The target was a UspA domain-containing protein from Aquificota, with this sequence: MVKIQKILVNIDLTTSAVKAVEWGKTLASLSNAELILFYDMEEVKSVGDYANLFAFPVEVDLEEKTKEKVKKALERYLKDFEGKFKYEFFCCGKDNLSKYIQENNVDLAILSEKYMSAVSKISCPVLITK

The starting binder was a nanobody with this sequence: QVQLQESGGGLVMTGGSLRLSCAVSGRVSSLKAVAWFRQAPGKEREFVSGMMLSDGRTYSADSVKDRFTISRDKTKNTVYLQMNSLKPEDTAVYYCAAEPDLDDYFPPFPLLWEYWGQGTQVTVSS

Predicted complex (target, then binder):
């Protein structure tokens, strides 16, 4: 019998992330596993235009602002979750997802369809949400 | 608690115009911002135009800023997107979104918007 203690959800900033989080919550509840909400902030680092899209001064720390905004967005979907969870925000480098999974003994990874190409590098079973 | 309903989509010729409507109901006073996003087949949903509800400031993506205008009728709780000089690349499903917890910027990332409508199709033919 497989023992599942750590389930990782890879967060992108699209509405697809909601489905991935909901599957992660369900499976973590059923297995009494820790839910890991993983986000690689490469998108934020590479979009200096992010502040230019908003008609506001670019004086804010964009990395920290984005971390807080992502946490707030995810809290909406996690408030009914009674299990153990944590956020793992990374910037910025190659293969942070696959390295994290291997180094932290993640038992199951949940990814949206757009990350299908990353599956070959992941050392644990993967659930792809569509 | 907040419901959004888009309307006004359809088929239009290149160079034509359309006005999209988003009816907002429920706890409207809790909202800080509204925006339009669009999604073409096989592409990511992208920001089009947004409005700060407190003071009416607007911001539009560079690709549409000279052609699209967001506006609001407070008495009808309705947000509009006036789309002029339409091009085939504007073909997409257009979504209305609303956010109750806005800082001092419009995030272009769909995850960061709490309320969404079901979308309305806009098709621009040559």
């Amino acid at each position: 019998m497989v023992k599942i203690q750590k389930i990782l959800v890879n967060i992108d900033l699209t509405t697809s992330a909601v489905k991935a989080v909901e599957w992660g919550k369900t499976l973590a509840s059923l297995s009494n596993a820790e839910l890991i909400l993983f986000y690689d902030m490469e998108e934020v680092k590479s979009v200096g235009d992010y502040a230019n899209l908003f008609a506001f001064p670019v004086e804010v720390d964009l990395e920290e602002k984005t971390k807080e905004k992502v946490k707030k967005a995810l809290e909406r979907y996690l408030k009914d979750f009674e299990g153990k969870f944590k956020y793992e925000f990374f910037c910025c480098g190659k293969d942070n997802l696959s390295k994290y999974i291997q180094e932290n003994n993640v038992d199951l990874a949940i990814l949206s369809e757009k990350y299908m190409s990353a599956v070959s590098k992941i050392s644990c079973p993967v659930l792809i949400t569509k | 608690q907040v419901q959004l309903q888009e309307s006004g989509g359809g088929l239009v010729m290149t160079g034509g115009s359309l006005r999209l409507s988003c009816a907002v109901s429920g706890r409207v006073s809790s909202l800080k911002a509204v925006a339009w996003f669009r999604q073409a087949p096989g592409k990511e949903r992208e920001f089009v135009s947004g409005m700060m509800l407190s003071d009416g400031r607007t911001y539009s993506a560079d690709s549409v800023k000279d052609r699209f205008t967001i506006s609001r009728d407070k008495t009808k709780n309705t947000v509009y997107l006036q789309m002029n000089s339409l091009k085939p690349e504007d073909t997409a499903v257009y979504y209305c979104a609303a956010e109750p917890d806005l800082d001092d910027y419009f995030p272009p990332f769909p995850l960061l918007w709490e309320y969404w409508g079901q979308g309305t199709q806009v098709t621009v033919s040559s």

The site was mostly helical. Target residues Ile11, Leu13, Ala17, Val18, Val21, Ala73, Leu74 and Tyr77 formed one hydrophobic patch, while Tyr50, Phe54 and Phe56 offered an aromatic surface and Lys65, Lys69, Lys72 and Arg76 supplied positive charge. The nanobody engaged the site mainly through its CDR3 loop. Numbering is sequential along each chain, rather than by an antibody scheme.

Nothing here was measured; all structures and outcomes were computed predictions. Each candidate was made from the best binder so far, called the parent sequence.

The first candidate carried W113Y in CDR3, where the tryptophan only grazed target Arg76. The edit left predicted binding about the same. Tyrosine grazed the same residue, suggesting that neither ring contributed much, and the parent sequence was kept.

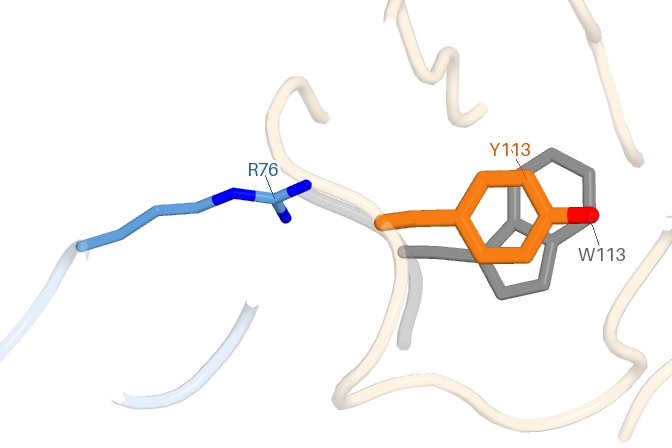
W113Y near target Arg76, with the old side chain in gray, the new one in orange and the target in blue. Throughout, dashed lines are the polar contacts of just the one model drawn; the text goes by what most predictions agree on, which may be fewer bonds.

R57K changed a CDR2 arginine that had no lasting target contact. Predicted binding held steady, and the edit was set aside. Lysine found no regular partner either, as might be expected of a conservative swap outside the interface.

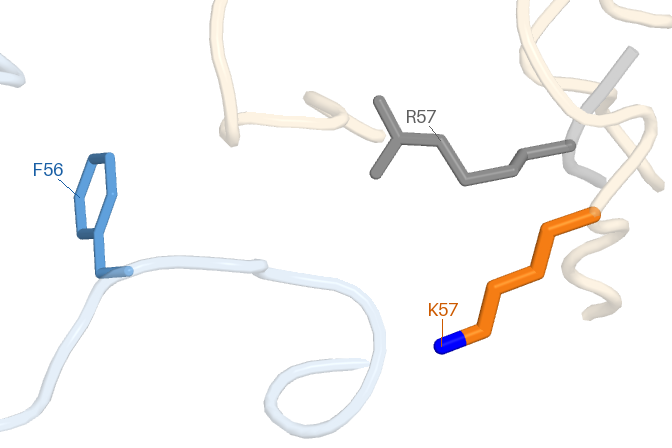
R57K, shown with target Phe56.

The next candidate combined F109S and L112F in CDR3, where Phe109 had rested on target Leu13, and Leu112 on target Lys69 and Val70. Bearing both substitutions, the binder was predicted to bind less strongly, and neither was kept. It could not be placed reliably on the target. Losing a hydrophobic ring at 109, crowding at 112, or both may have been responsible.

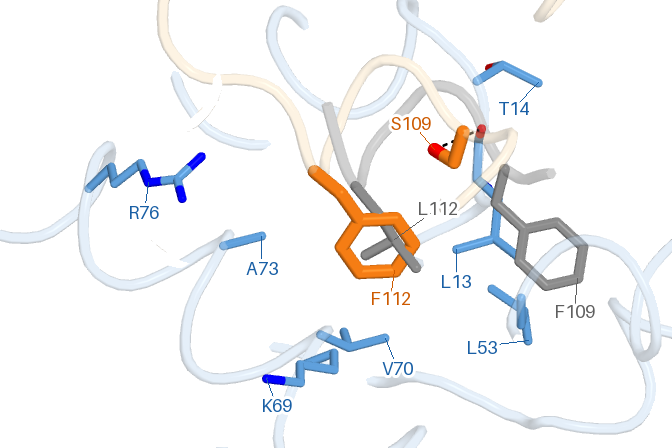
F109S and L112F, with target residues including Leu13, Lys69 and Val70.

R57K then returned alongside E99D. Binder Arg57 had no regular partner, whereas Glu99 in CDR3 formed a salt bridge with target Arg76. Modelled affinity roughly matched that of the parent sequence, which stayed in place. The shorter Asp99 only brushed Arg76, Lys57 brushed target Ala55, and binder Leu102 gained contact with target Lys69. The bridge was perhaps dispensable, or its loss was offset.

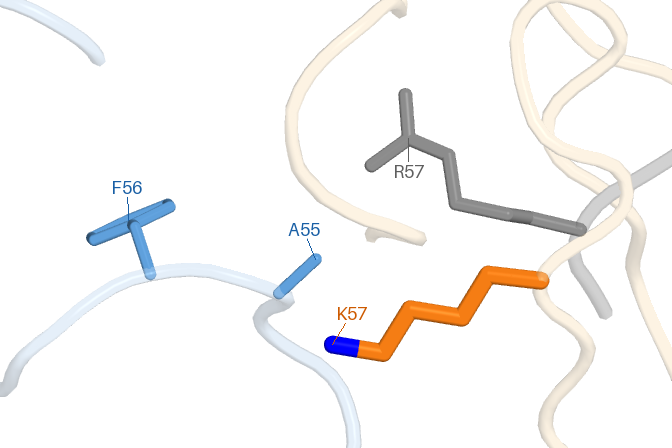
R57K, shown with target Ala55 and Phe56.

L112I altered the CDR3 leucine lying against target Lys69 and Val70. This edit made predicted binding far worse and was dropped. No dependable binding geometry emerged. Isoleucine is as large as leucine but branches closer to the backbone, so shape probably mattered here as well as hydrophobicity.

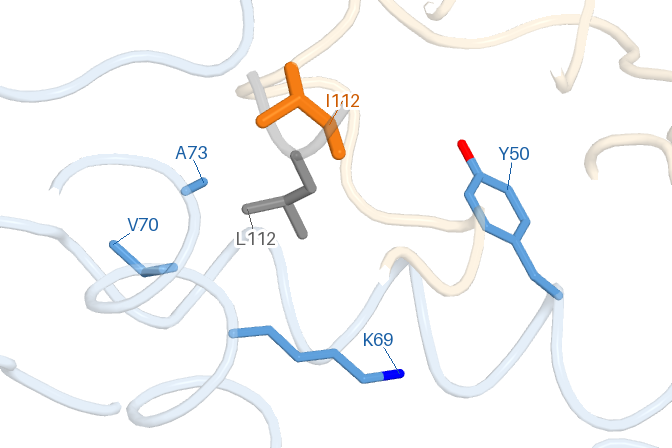
L112I among target Tyr50, Lys69, Val70 and Ala73.

L111I made the same swap one residue earlier. Leu111 touched target Leu13, Ala17 and Leu74, and shared a backbone-to-backbone hydrogen bond with Leu13. Predicted binding deteriorated, so leucine stayed. The binder's placement became uncertain, possibly because branching near the main chain disturbed that close backbone pairing.

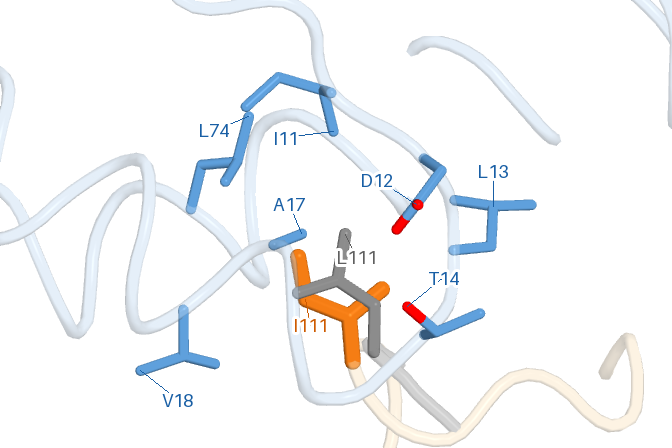
L111I, with target residues including Leu13, Ala17 and Leu74.

Another candidate paired R57I, at the CDR2 position without a steady partner, with F109S, which removed the ring resting on target Leu13. With these substitutions the binder was expected to bind less strongly, and both were discarded. Its position was unresolved. Two setbacks sharing F109S suggested that Phe109 mattered, although that edit was never tested alone.

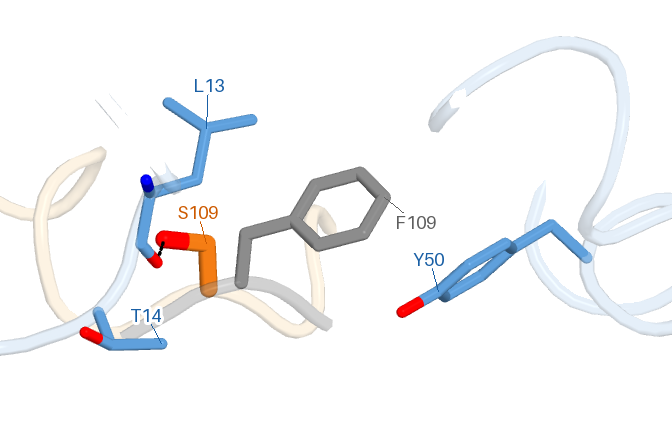
F109S, shown with target Leu13, Thr14 and Tyr50.

Y105W enlarged a CDR3 aromatic residue that lay against target Phe54, Phe56 and Lys65. Computed affinity was about level with the parent sequence, which was retained. Tryptophan contacted target Lys65, Thr66 and Lys69, and binder Glu99 gained a salt bridge to Lys69. One set of contacts had apparently been traded for another of similar worth.

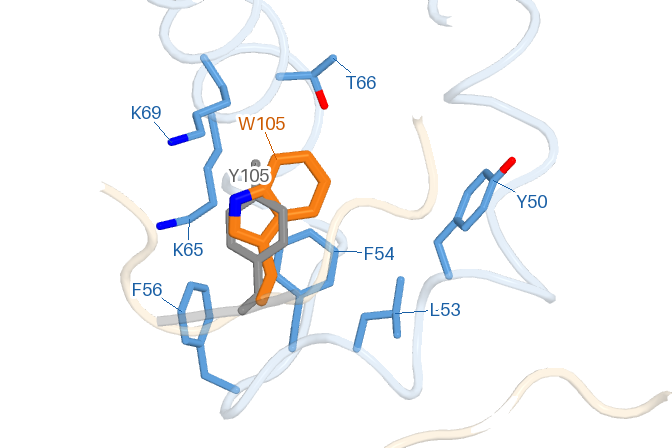
Y105W, with target residues including Phe54, Phe56, Lys65, Thr66 and Lys69.

Y105L put an aliphatic side chain in place of the same tyrosine, beside target Phe54, Phe56 and Lys65. It made modelled binding much worse and was rejected. The complex had no reliable arrangement. Since tryptophan had been tolerated, this position probably needed a broad ring, which can lie against both aromatic groups and lysine's hydrocarbon stem.

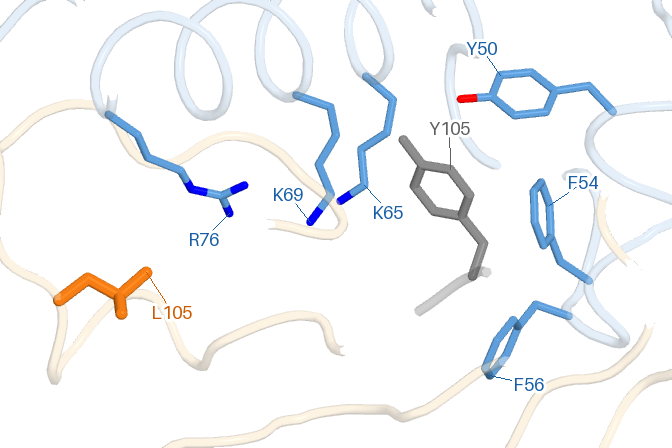
Y105L laid onto the parent sequence's pose, with target residues including Phe54, Phe56 and Lys65.

F106L replaced the neighbouring CDR3 ring, which only skimmed target Phe54. Predicted binding was essentially unchanged, and phenylalanine stayed. Leucine lightly touched target Leu53 and Phe54, suggesting that this position was peripheral in that pose.

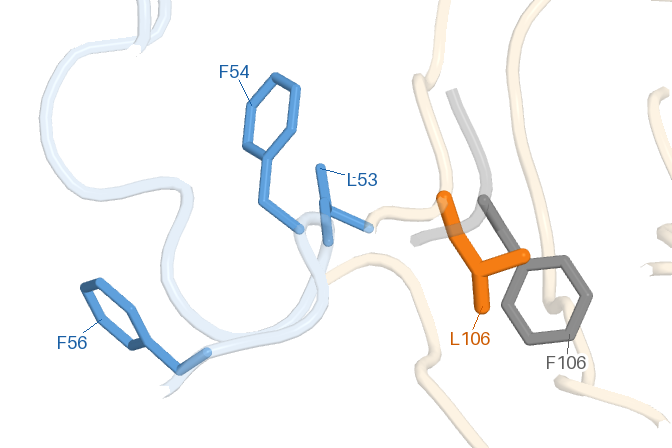
F106L beside target Leu53, Phe54 and Phe56.

D104S removed a CDR3 aspartate that leaned on target Phe56 and formed a salt bridge with target Lys65. Bearing serine, the binder had about the same predicted strength, and the edit was not adopted. Ser104 merely grazed Phe56, while binder Tyr105 gained contact with target Leu62. Salt bridges compete with water, which may explain why losing this one cost little.

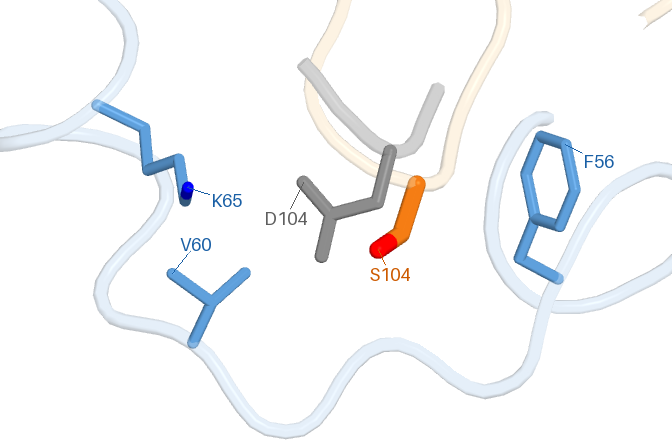
D104S near target Phe56, Val60 and Lys65.

L111F placed a ring where the CDR3 leucine touched target Leu13, Ala17 and Leu74. Predicted affinity increased greatly, and this candidate became the parent sequence. Phe111 kept those contacts and the backbone pairing with Leu13, while also reaching target Ile11, Val18, Val21, Ala73 and Tyr77. Its backbone hydrogen-bonded to Tyr77 as well. The larger nonpolar side chain probably filled a pocket that leucine had only partly occupied. Elsewhere, binder Asp101 gained a salt bridge to target Lys69, and binder Tyr105 met target Leu62 and hydrogen-bonded to Thr66, while binder Pro110 left target Thr14.

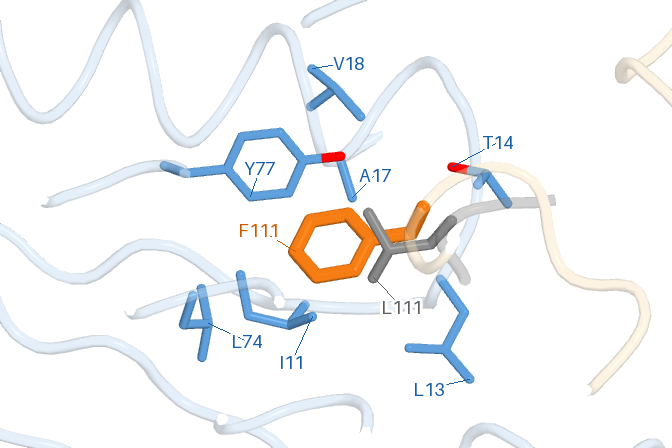
L111F among target Ile11, Leu13, Thr14, Ala17, Val18, Leu74 and Tyr77.

D104P was made in this new parent sequence, where Asp104 only brushed target Lys65. The edit weakened predicted binding and was not kept. Proline made slight contact with target Phe56, and binder Asp101 lost its bridge to target Lys69. Proline's restricted backbone may have shifted the loop while offering little contact in return.

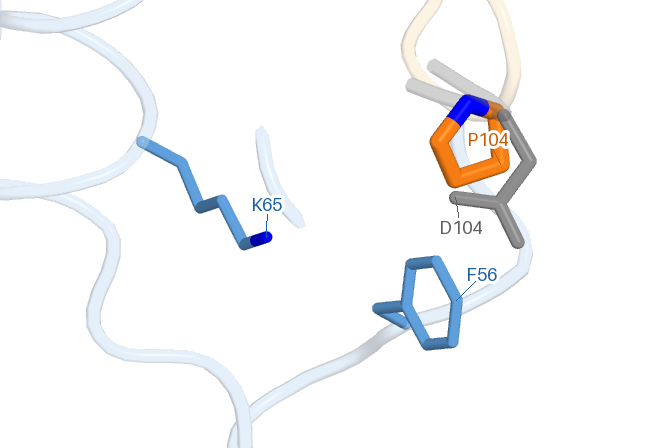
D104P, shown with target Phe56 and Lys65.

P107G and F111L were tried together in CDR3. Pro107 now rested on target Lys69, and Phe111 occupied the hydrophobic pocket. Predicted binding deteriorated sharply, and both edits were dropped. Gly107 had no lasting contact, and Leu111 kept its backbone pairing but lay against only target Leu13, Thr14 and Ala73. Binder Tyr105 lost its hydrogen bond to target Thr66, and binder Leu112 left target Val70. Reversing L111F could account for the decline, so glycine's share remained unknown.

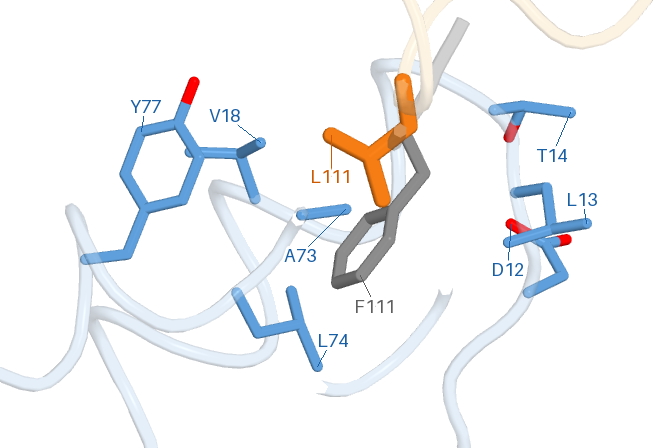
F111L, with target residues including Leu13, Thr14, Ala73 and Tyr77.

P107L changed only the proline resting on target Lys69. With this substitution the binder was predicted to bind more strongly, and it became the parent sequence. Leu107 touched target Phe54, Thr66 and Lys69, and the binder's framework Arg45 met target Thr15. Leucine's longer reach may have outweighed the losses: binder Asp103 gave up a salt bridge to target Lys65, and binder Tyr105 lost its contact with target Leu62 and its hydrogen bond to Thr66.

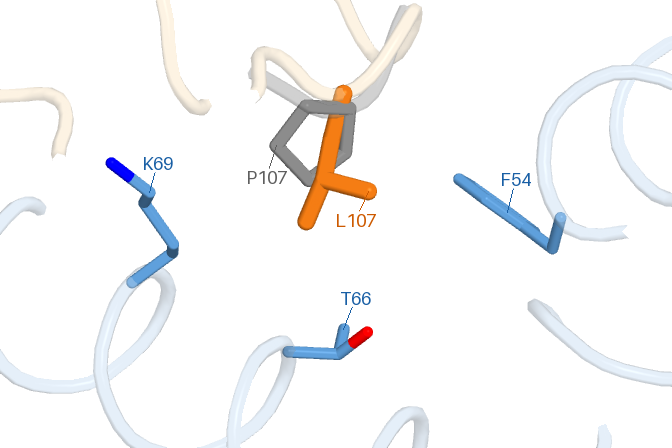
P107L beside target Phe54, Thr66 and Lys69.

D55S in CDR2 was then combined with D104P in CDR3, at a stage when neither aspartate held a steady target contact. Modelled affinity increased, and both edits entered the parent sequence. Ser55 had no regular partner, but Pro104 settled against target Phe56. Binder Phe106 gained target Val47 and Thr66, binder Tyr105 exchanged target Lys65 and Lys69 for Leu62, and binder Leu107 left Thr66. Proline at 104, unfavorable earlier, may have suited the loop once Pro107 was gone, but its effect could not be separated from that of D55S.

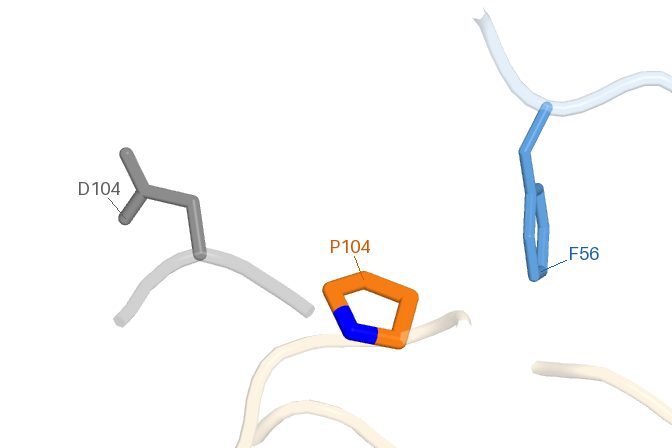
D104P near target Phe56, with the old binder laid onto the new pose.

F111Y added a hydroxyl to the ring in the target pocket lined by Ile11, Val21, Tyr77 and their neighbours. It made predicted binding far worse, so phenylalanine stayed. Tyr111 touched target Leu13, Thr14, Val18, Ala73 and Leu74 and made a backbone hydrogen bond to Arg76. It lost target Ile11, Ala17, Val21 and Tyr77, along with the backbone pairing to Leu13. Binder Glu44 and Leu112 also slipped off target Thr14 and Val70, respectively. Burying a hydroxyl among nonpolar groups is costly, which probably displaced the ring.

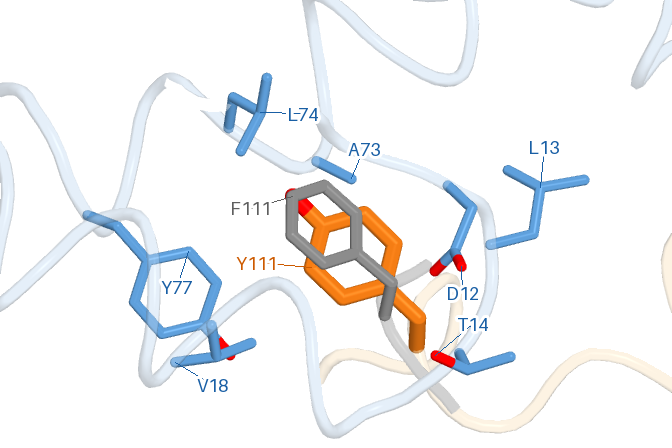
F111Y, with target residues including Leu13, Val18, Leu74 and Tyr77.

The best design carried D55S, D104P, P107L and L111F. It had a confidently modelled interface and was predicted to bind far better than the starting nanobody.

Its sequence was: QVQLQESGGGLVMTGGSLRLSCAVSGRVSSLKAVAWFRQAPGKEREFVSGMMLSSGRTYSADSVKDRFTISRDKTKNTVYLQMNSLKPEDTAVYYCAAEPDLDPYFLPFPFLWEYWGQGTQVTVSS

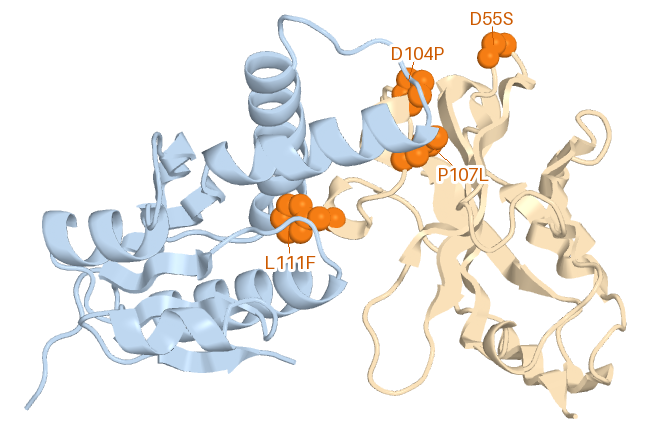
The whole final complex, with the target in pale blue, the binder in pale orange and the side chains that differ from the start as orange spheres.

Above all, the predictions favored phenylalanine at binder position 111, filling the target's hydrophobic pocket with its backbone paired to Leu13. They also favored a large aromatic residue at 105, leucine at 112 against target Lys69 and Val70, and, less certainly, phenylalanine at 109. Leucine was preferred to proline at 107, although its direct contacts did not persist in the best design, and proline at 104 was favored only alongside Leu107 and Ser55. Around this core, binder Glu99 and Asp101 paired with target Lys69 and Lys72, though the starting salt bridges at 99 and 104 had appeared expendable. The changes to avoid, by these predictions, were an aliphatic or hydroxyl-bearing side chain at 111, isoleucine at 112, and loss of the ring at 105.